# Side-chain changes in a nanobody against an ADP-ribosylglycohydrolase

The target is an ADP-ribosylglycohydrolase family protein from Paenibacillus alginolyticus.

Target sequence: MAWREASNSHVKNGIYGEMCVSAMMAAAAVTADIETIVIAGLTEIPEKSRLAEDIYRIIAWKKETISWEDAIDRIHQQYDEESPLHWCHTNANAMIVALGFLFEINP

Starting nanobody, numbered sequentially along the chain: QVQLQESGGGLVAAGGSLRLSCAASGNSIRLYDLGWYRQAPGKERELVASILFTGSAKYADSVKGRFTISRDNAKNTVYLAMASLKPEDTAVYYCAATNMLNIGYSLDHEEAYDYWGQGTQVTVSS

Predicted structure:
């Protein structure tokens, strides 16, 4: 009984991560406007989801002028702290893709 | 669309304190960055303080330690608490806002902000 809700949450997070990345990449194929690209990703996920909160944090880091190197380190620290079972790479991948657009490091 | 209305300005003696309020309407400020600017007569408008949607704040060097920016998203309002006021702080104070996704300009740059209030006068007498 209790496992049912936890399992559904993990599946939904993985699907949302893939949808978010796919939307950002699709937008990037037709515009260079970073706001439009990141908004496309955010519209695929629940506003109050953990993934949305993580992307909001990356936006805040960009506005606080944190270096992209420091931002990557913070993502890795978060990823390591959340568990070895958090090899659901889709959420971490979505964060890294959003960081790449926001910090303009995708040559 | 966001409309901004400042209040709380007035005449105050040097060394005194004042709190400005900026009420927002038309949309929630939850995902907005906000700032206070001021313009003294004959001078360019300058940043006083800014606050991110996360609550992280920055201040102009001239007001650090004396002014505090804060936000109350439930009341849709941003504040500027001003202490140890000096005659040099005399100006019209403007509230400004932009969506947190507007990343084209640094928040200490006027062009970062899409929405502006009409301003409130602060006069500090010696």
């Amino acid at each position: 009984m209790a496992w049912r809700e936890a399992s559904n949450s993990h599946v939904k997070n993985g699907i949302y991560g893939e949808m978010c990345v796919s939307a950002m990449m699709a937008a990037a194929a037709v515009t260079a406007d970073i706001e439009t690209i990141v908004i496309a990703g955010l519209t695929e996920i629940p506003e109050k989801s953990r993934l949305a909160e993580d992307i909001y944090r990356i936006i805040a880091w960009k506005k606080e002028t944190i270096s992209w190197e420091d931002a990557i380190d913070r993502i890795h620290q978060q990823y390591d702290e959340e568990s070895p079972l958090h090899w659901c790479h889709t959420n971490a991948n979505a964060m890294i893709v959003a960081l790449g657009f926001l910090f303009e490091i995708n040559p | 669309q966001v409309q901004l209305q400042e209040s709380g300005g007035g005449l105050v003696a040097a060394g005194g304190s004042l709190r400005l309020s900026c009420a927002a309407s038309g949309n929630s400020i939850r995902l907005y960055d906000l700032g206070w600017y001021r313009q003294a007569p004959g001078k360019e408008r300058e940043l006083v303080a800014s606050i991110l949607f996360t609550g992280s704040a920055k201040y102009a060097d001239s007001v650090k330690g004396r002014f505090t920016i804060s936000r109350d998203n439930a009341k849709n309002t941003v504040y500027l608490a001003m202490a140890s006021l000096k005659p040099e702080d005399t100006a019209v104070y403007y509230c400004a806002a932009t969506n947190m996704l507007n990343i084209g300009y640094s928040l200490d740059h006027e062009e970062a902000y899409d929405y502006w209030g009409q301003g409130t006068q602060v006069t500090v007498s010696s």

Every structure and effect on binding described here comes from computation, with no experiment behind it.

## 1. Position 100

The binder's Met100, in CDR3, lies against target Tyr56 and Ile59 and makes a backbone hydrogen bond to Lys63. What does glutamate in its place do?

It is predicted to impair binding sharply, leaving no reliable pose. A charge probably suits this largely nonpolar helical patch poorly.

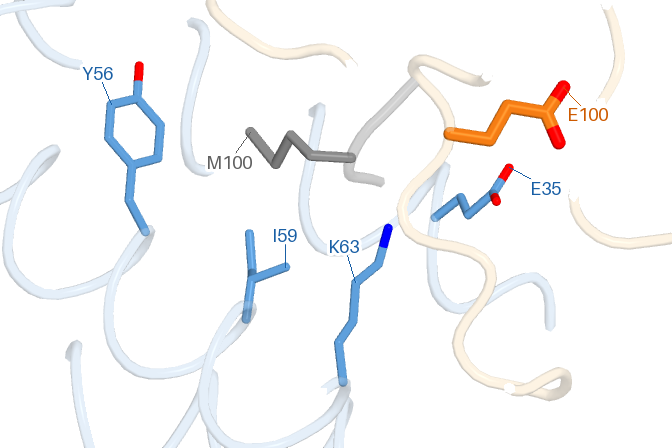
Glutamate at 100, overlaid on the earlier pose near target Tyr56 and Ile59, with the old side chain gray, the new orange and target residues blue. Dashes in these pictures mark polar contacts in a single prediction; the discussion ignores those that don't recur across predictions.

## 2. Positions 53, 54 and 101

In CDR2, Phe53 contacts target Tyr56 and Ala60, and Thr54 grazes Ala60 and Glu64. CDR3's Leu101 meets target Ile39 and Ile59. What if they become asparagine, valine and histidine, respectively?

The mutant is predicted to impair binding severely, and its placement is uncertain. Making two hydrophobic contacts polar may be responsible, though no replacement is isolated.

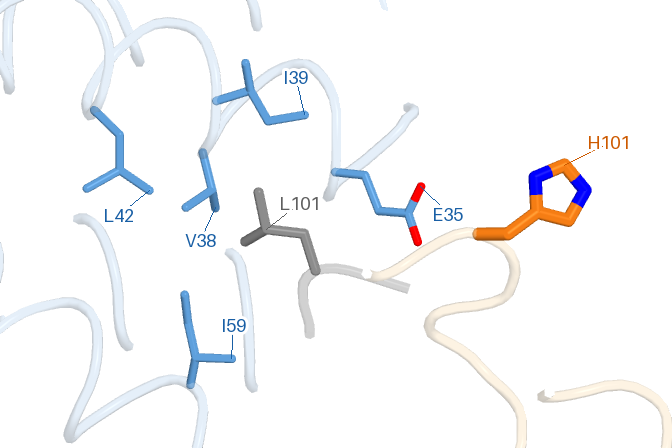
Histidine at 101, overlaid on the earlier pose near target Ile39 and Ile59.

## 3. Positions 53 and 102

The binder's Asn102 makes a backbone hydrogen bond to target Lys63. How does aspartate there fare, with leucine in place of Phe53 beside target Tyr56 and Ala60?

The pair is predicted to impair binding. No dependable pose shows whether the lost ring or the added charge matters more.

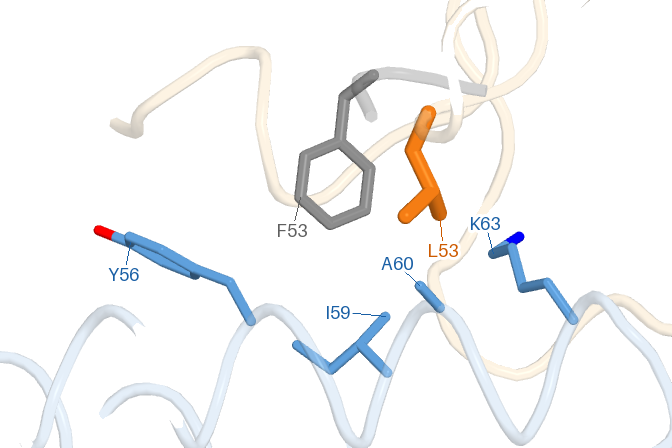
Leucine at 53 with target Tyr56 and Ala60.

## 4. Positions 33 and 102

CDR1's Asp33 forms a salt bridge with target Lys63, which Asn102 also hydrogen-bonds. What follows from tyrosine in place of Asp33 and glutamine in place of Asn102?

Together they are predicted to impair binding greatly, with no settled pose. Removing the lysine's charge partner is one plausible cause.

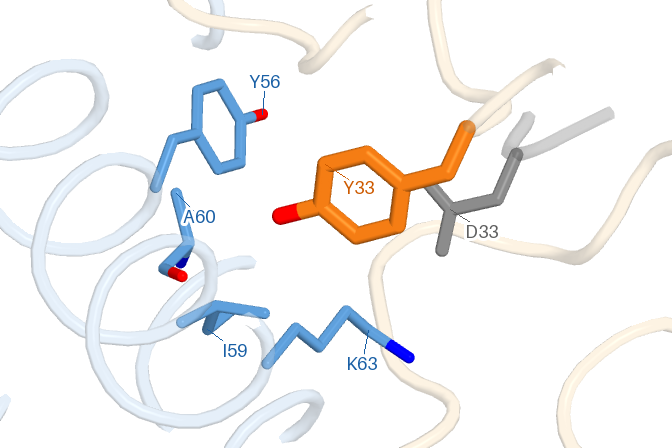
Tyrosine at 33 with target Ile59 and Lys63.

## 5. Position 54

The binder's Thr54 only brushes target Ala60 and Glu64. What about aspartate in its place?

This is predicted to impair binding heavily. The pose is unreliable, but repulsion from Glu64 could explain the result.

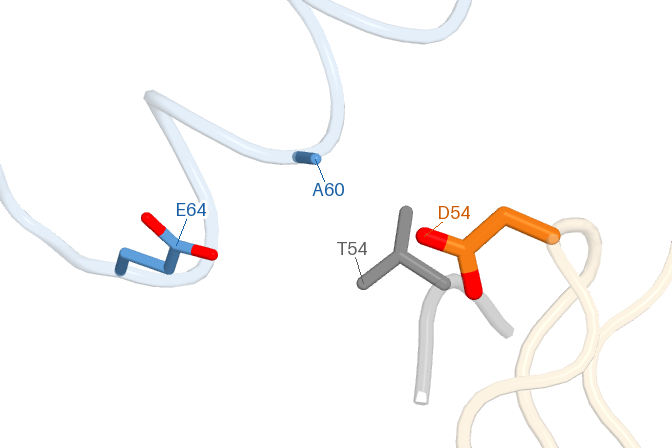
Aspartate at 54 with target Ala60 and Glu64.

## 6. Position 56

CDR2's Ser56 hydrogen-bonds to target Glu64. What does histidine in its place do?

It is predicted to improve binding, and this mutant becomes the working design. The ring rests against Glu64, while binder Leu52 gains contact with target Ala60. Broader contact probably outweighs the lost hydrogen bond.

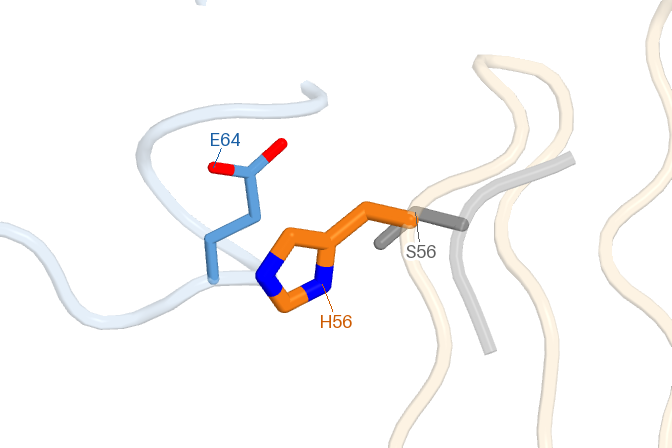
Histidine at 56 with target Glu64.

## 7. Positions 30, 52 and 56

In the working design, CDR1's Arg30 forms a salt bridge with target Glu53. Leu52 touches target Ala60, Lys63 and Glu64, and His56 touches Glu64. What if they become tyrosine, valine and arginine, respectively?

The combination is predicted to impair binding strongly and yields no trustworthy pose. Losing the salt bridge or shortening the leucine could each contribute.

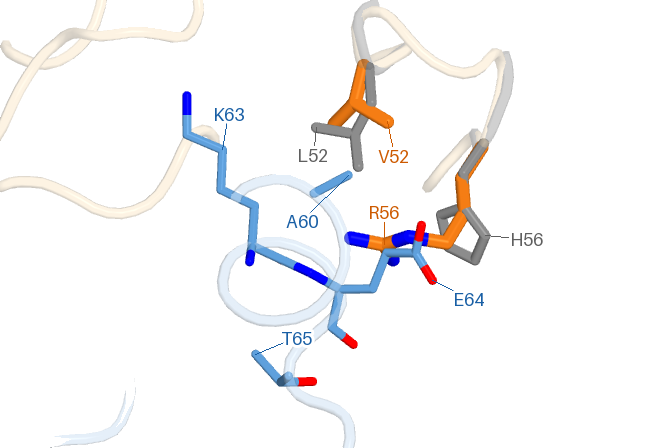
Arginine at 56 and valine at 52, overlaid on the earlier pose near target Ala60, Lys63 and Glu64.

## 8. Position 100

The binder's Met100 still meets target Tyr56, Ile59 and Lys63. How does tyrosine in its place fare?

On this working design, it is predicted to impair binding sharply. With the pose uncertain, contacts offer no explanation.

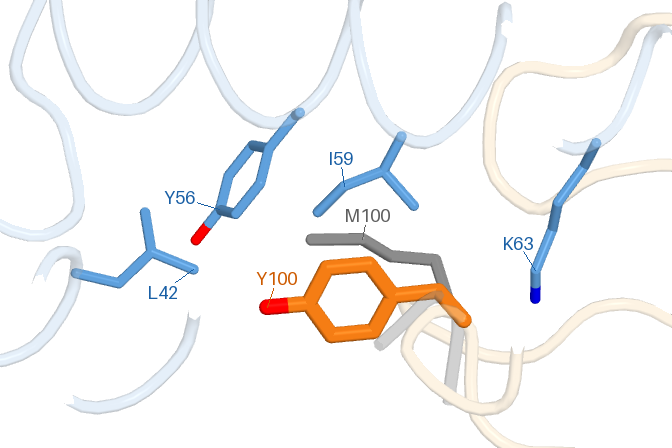
Tyrosine at 100 with target Leu42, Tyr56 and Ile59.

## 9. Positions 101 and 102

The binder's Leu101 now contacts target Ile39 and Leu42, and Asn102 keeps its backbone bond to Lys63. What about isoleucine in place of Leu101 and serine in place of Asn102?

The pair is predicted to improve binding, and both join the working design. Ile101 nestles against target Ile39 and Ile59, while Ser102 preserves the backbone bond. Isoleucine may fit better between the helices, but serine could equally deserve the credit.

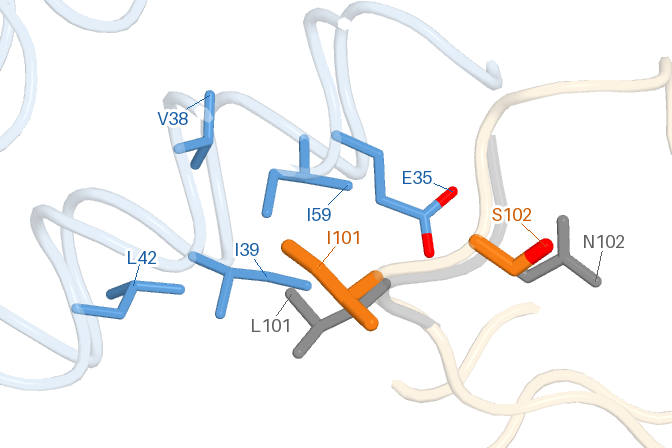
Isoleucine at 101 and serine at 102 with target Ile39, Leu42 and Ile59.

## 10. Positions 56, 101 and 102

The binder's His56 touches target Glu64, Ile101 touches Ile39 and Ile59, and Ser102 bonds to Lys63. What if they become asparagine, arginine and leucine, respectively?

These replacements are predicted to impair binding severely, with no convincing placement. Putting a charge between two target isoleucines is a likely contributor.

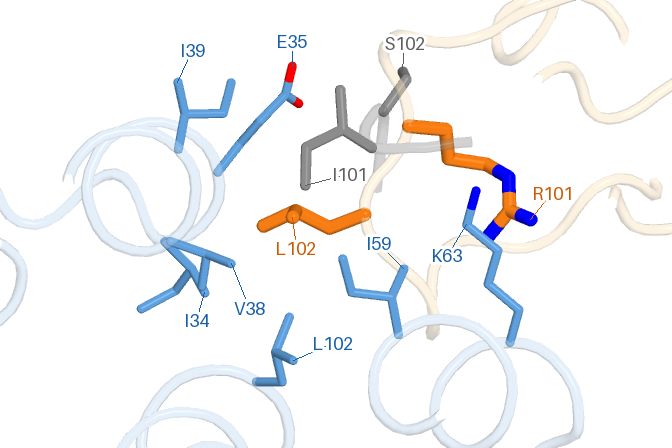
Arginine at 101 and leucine at 102, overlaid on the earlier pose near target Ile39, Ile59 and Lys63.

## 11. Positions 56, 100 and 103

CDR3's Ile103 contacts target Ile34 and Glu35, with a backbone hydrogen bond to the latter. How does histidine there fare, alongside alanine in place of His56 (by target Glu64) and glutamine in place of Met100 (by target Tyr56 and Ile59)?

The mutant is predicted to impair binding greatly, and its pose is unresolved. All three replacements shrink a contact or make it more polar, so the cost may be shared.

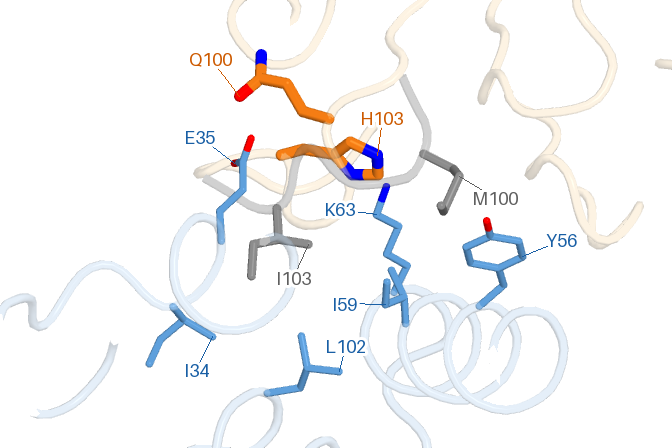
Glutamine at 100 and histidine at 103, overlaid on the earlier pose near target Ile34, Tyr56 and Ile59.

## 12. Position 107

CDR3's Leu107 has no lasting contact with the target. What does isoleucine in its place do?

It is predicted to impair binding. Isoleucine makes no steady contact either, and binder Lys58 loses a hydrogen bond to the backbone of target Lys63, suggesting an indirect effect.

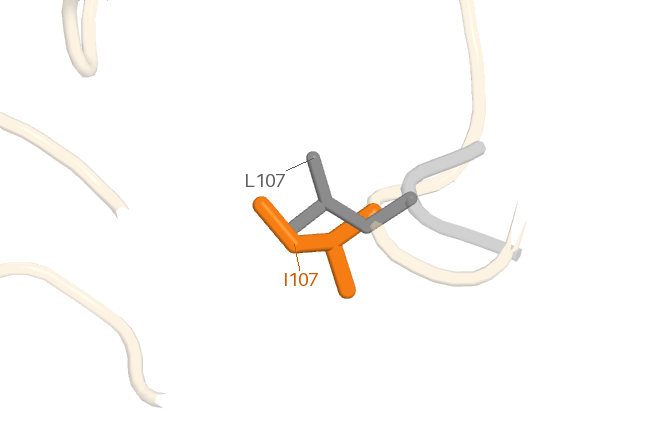
Isoleucine at 107, with no target residue close enough to draw.

## 13. Positions 54, 100 and 107

The binder's Thr54 grazes target Ala60 and Glu64, Met100 meets Tyr56, Ile59 and Lys63, and Leu107 has no steady partner. What if they become valine, tyrosine and isoleucine, respectively?

Together they are predicted to improve binding, and all enter the working design. Val54 reaches target Tyr56, Tyr100 adds target Leu42 to methionine's contacts, and Ile107 lies against Lys63 with a hydrogen bond between their backbones.

Elsewhere, binder His56 gains a hydrogen bond to Glu64, Asn99 a backbone bond to Lys63, and Ile101 contact with Glu35. Binder Arg30 loses its bridge to Glu53, Leu31 its contact with Tyr56, and Leu52 its contact with Lys63.

Tyr100 and Ile107 each fared poorly alone, the tyrosine on an earlier background. The gain therefore probably depends on their surroundings, and valine is never tested separately.

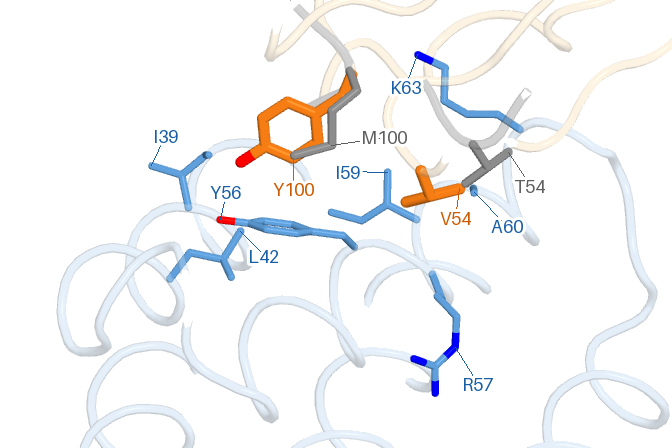
Tyrosine at 100 and valine at 54 with target Leu42, Tyr56 and Ile59.

## 14. Position 103

The binder's Ile103 now touches target Ile34, Glu35, Lys62, Lys63 and Leu102. What about valine in its place?

This is predicted to impair binding heavily. Valine keeps the backbone bond to Glu35 but no longer fits against Ile34 and Glu35, suggesting that isoleucine's extra carbon fills important space.

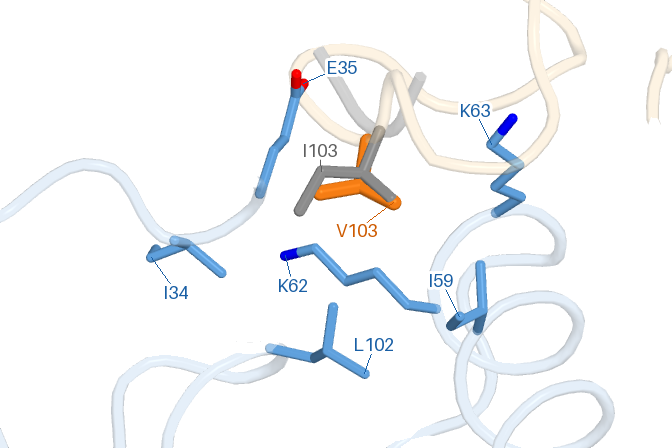
Valine at 103 with target Ile34, Glu35, Lys62, Lys63 and Leu102.

## 15. Positions 102 and 106

CDR3's Ser102 bonds through its backbone to target Lys63, and Ser106 hydrogen-bonds to that lysine's backbone. What follows from glycine in place of Ser102 and alanine in place of Ser106?

The pair is predicted to impair binding strongly, leaving the pose in doubt. Alanine lacks the bonding hydroxyl, and glycine may loosen the loop.

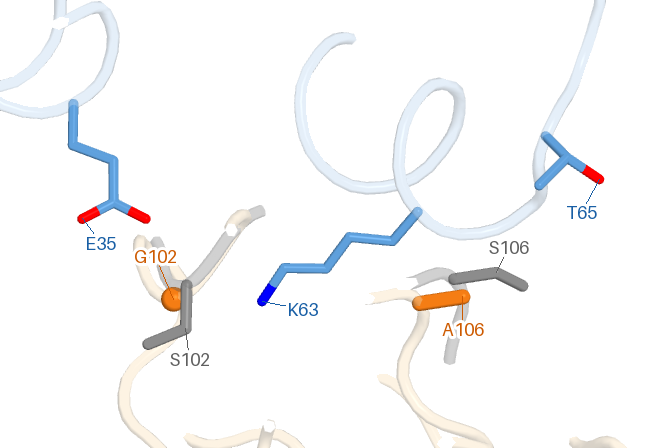
Glycine at 102 and alanine at 106 with target Glu35, Lys63 and Thr65.

## 16. Positions 53 and 107

The binder's Phe53 leans on target Tyr56, and Ile107 both touches and hydrogen-bonds to Lys63. How do leucine in place of Phe53 and asparagine in place of Ile107 fare?

They are predicted to impair binding severely, with no reliable pose. Every mutant lacking Phe53 fares poorly, hinting that the ring matters, although each carries other replacements.

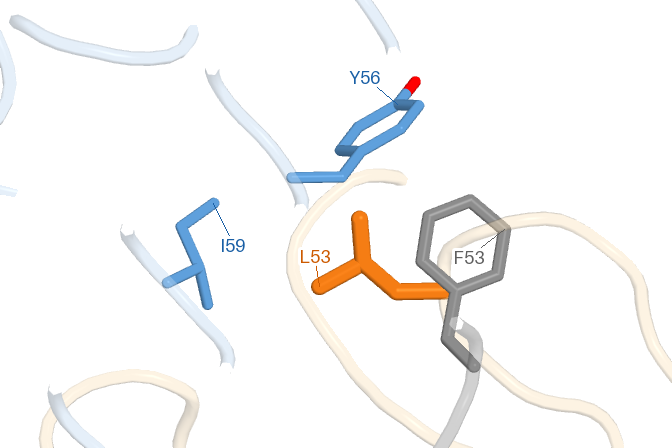
Leucine at 53 with target Tyr56 and Ile59.

## 17. Position 57

CDR2's Ala57 makes no steady target contact. What does threonine in its place do?

It is predicted to improve binding and joins the working design. Threonine has no lasting target partner either, so contacts do not explain the gain.

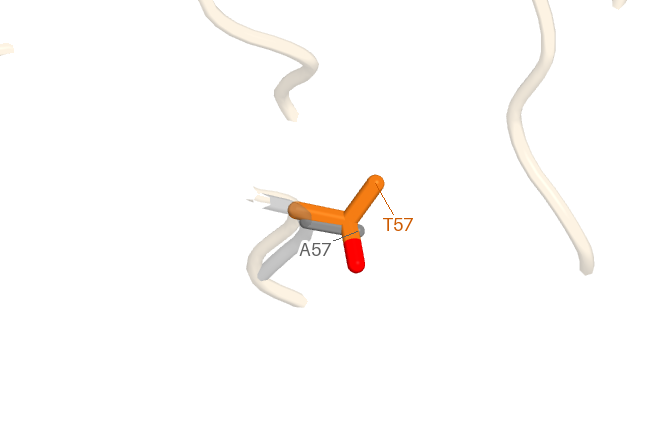
Threonine at 57, with no target residue close enough to draw.

## 18. Positions 52, 104 and 107

The binder's Leu52 contacts target Ala60 and Glu64, CDR3's Gly104 skims Glu35, and Ile107 holds Lys63. What if they become isoleucine, serine and leucine, respectively?

The mutant is predicted to impair binding greatly. Positions 52 and 104 keep their contacts, but Leu107 scarcely reaches Lys63. Binder Ser106 loses its bond to that lysine, and Val54 leaves target Tyr56. New contacts from binder Asp33 to Lys63, and from Phe53 to Ile59 and Ala60, apparently cannot offset CDR3's looser hold.

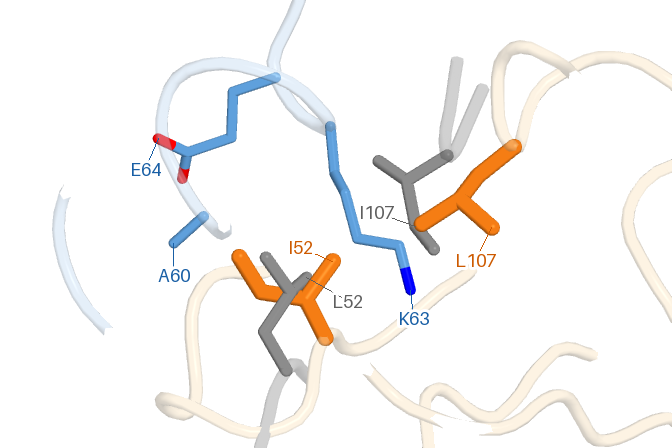
Isoleucine at 52 and leucine at 107 with target Ala60, Lys63 and Glu64.

## What the target wants from a binder

The best design is mutant 17, carrying Val54, His56, Thr57, Tyr100, Ile101, Ser102 and Ile107. It is predicted to improve binding greatly over the start, with a confidently modelled interface.

Final sequence: QVQLQESGGGLVAAGGSLRLSCAASGNSIRLYDLGWYRQAPGKERELVASILFVGHTKYADSVKGRFTISRDNAKNTVYLAMASLKPEDTAVYYCAATNYISIGYSIDHEEAYDYWGQGTQVTVSS

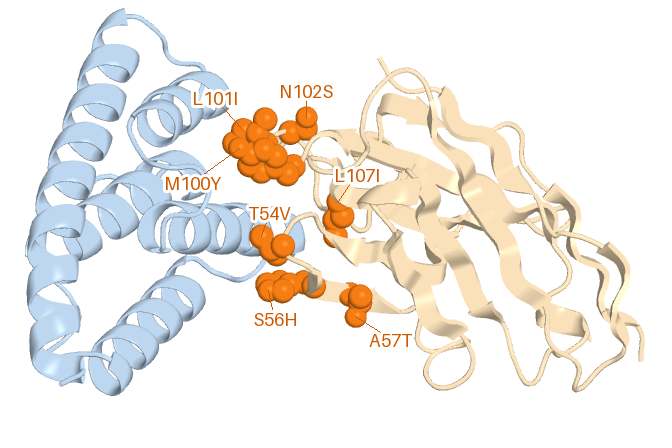
The final complex, with the target pale blue, the binder pale orange and side chains that differ from the start as orange spheres.

The predictions favor hydrophobic and aromatic side chains against the target's helices. Binder Phe53, Val54 and Tyr100 surround target Tyr56, with Tyr100 also touching Ile59. Ile101 meets target Glu35, Val38, Ile39 and Ile59, while Ile103 reaches from Ile34 to Lys63.

They also favor polar partners around this core. Target Lys63 takes a salt bridge from binder Asp33 and hydrogen bonds involving the backbone from positions 99, 100, 102, 106 and 107, with serine suiting 102 and 106. Binder His56 bonds to target Glu64, which Leu52 also touches, and Arg30 pairs with target Glu47.

The predictions disfavor acidic residues at binder positions 54 and 100 and a shorter side chain at 103. Less directly, they argue against polar residues at 53, 101 and 103. Tyr100 and Ile107 are favored only in the combination that includes Val54, so a replacement is best judged together with the rest of its design.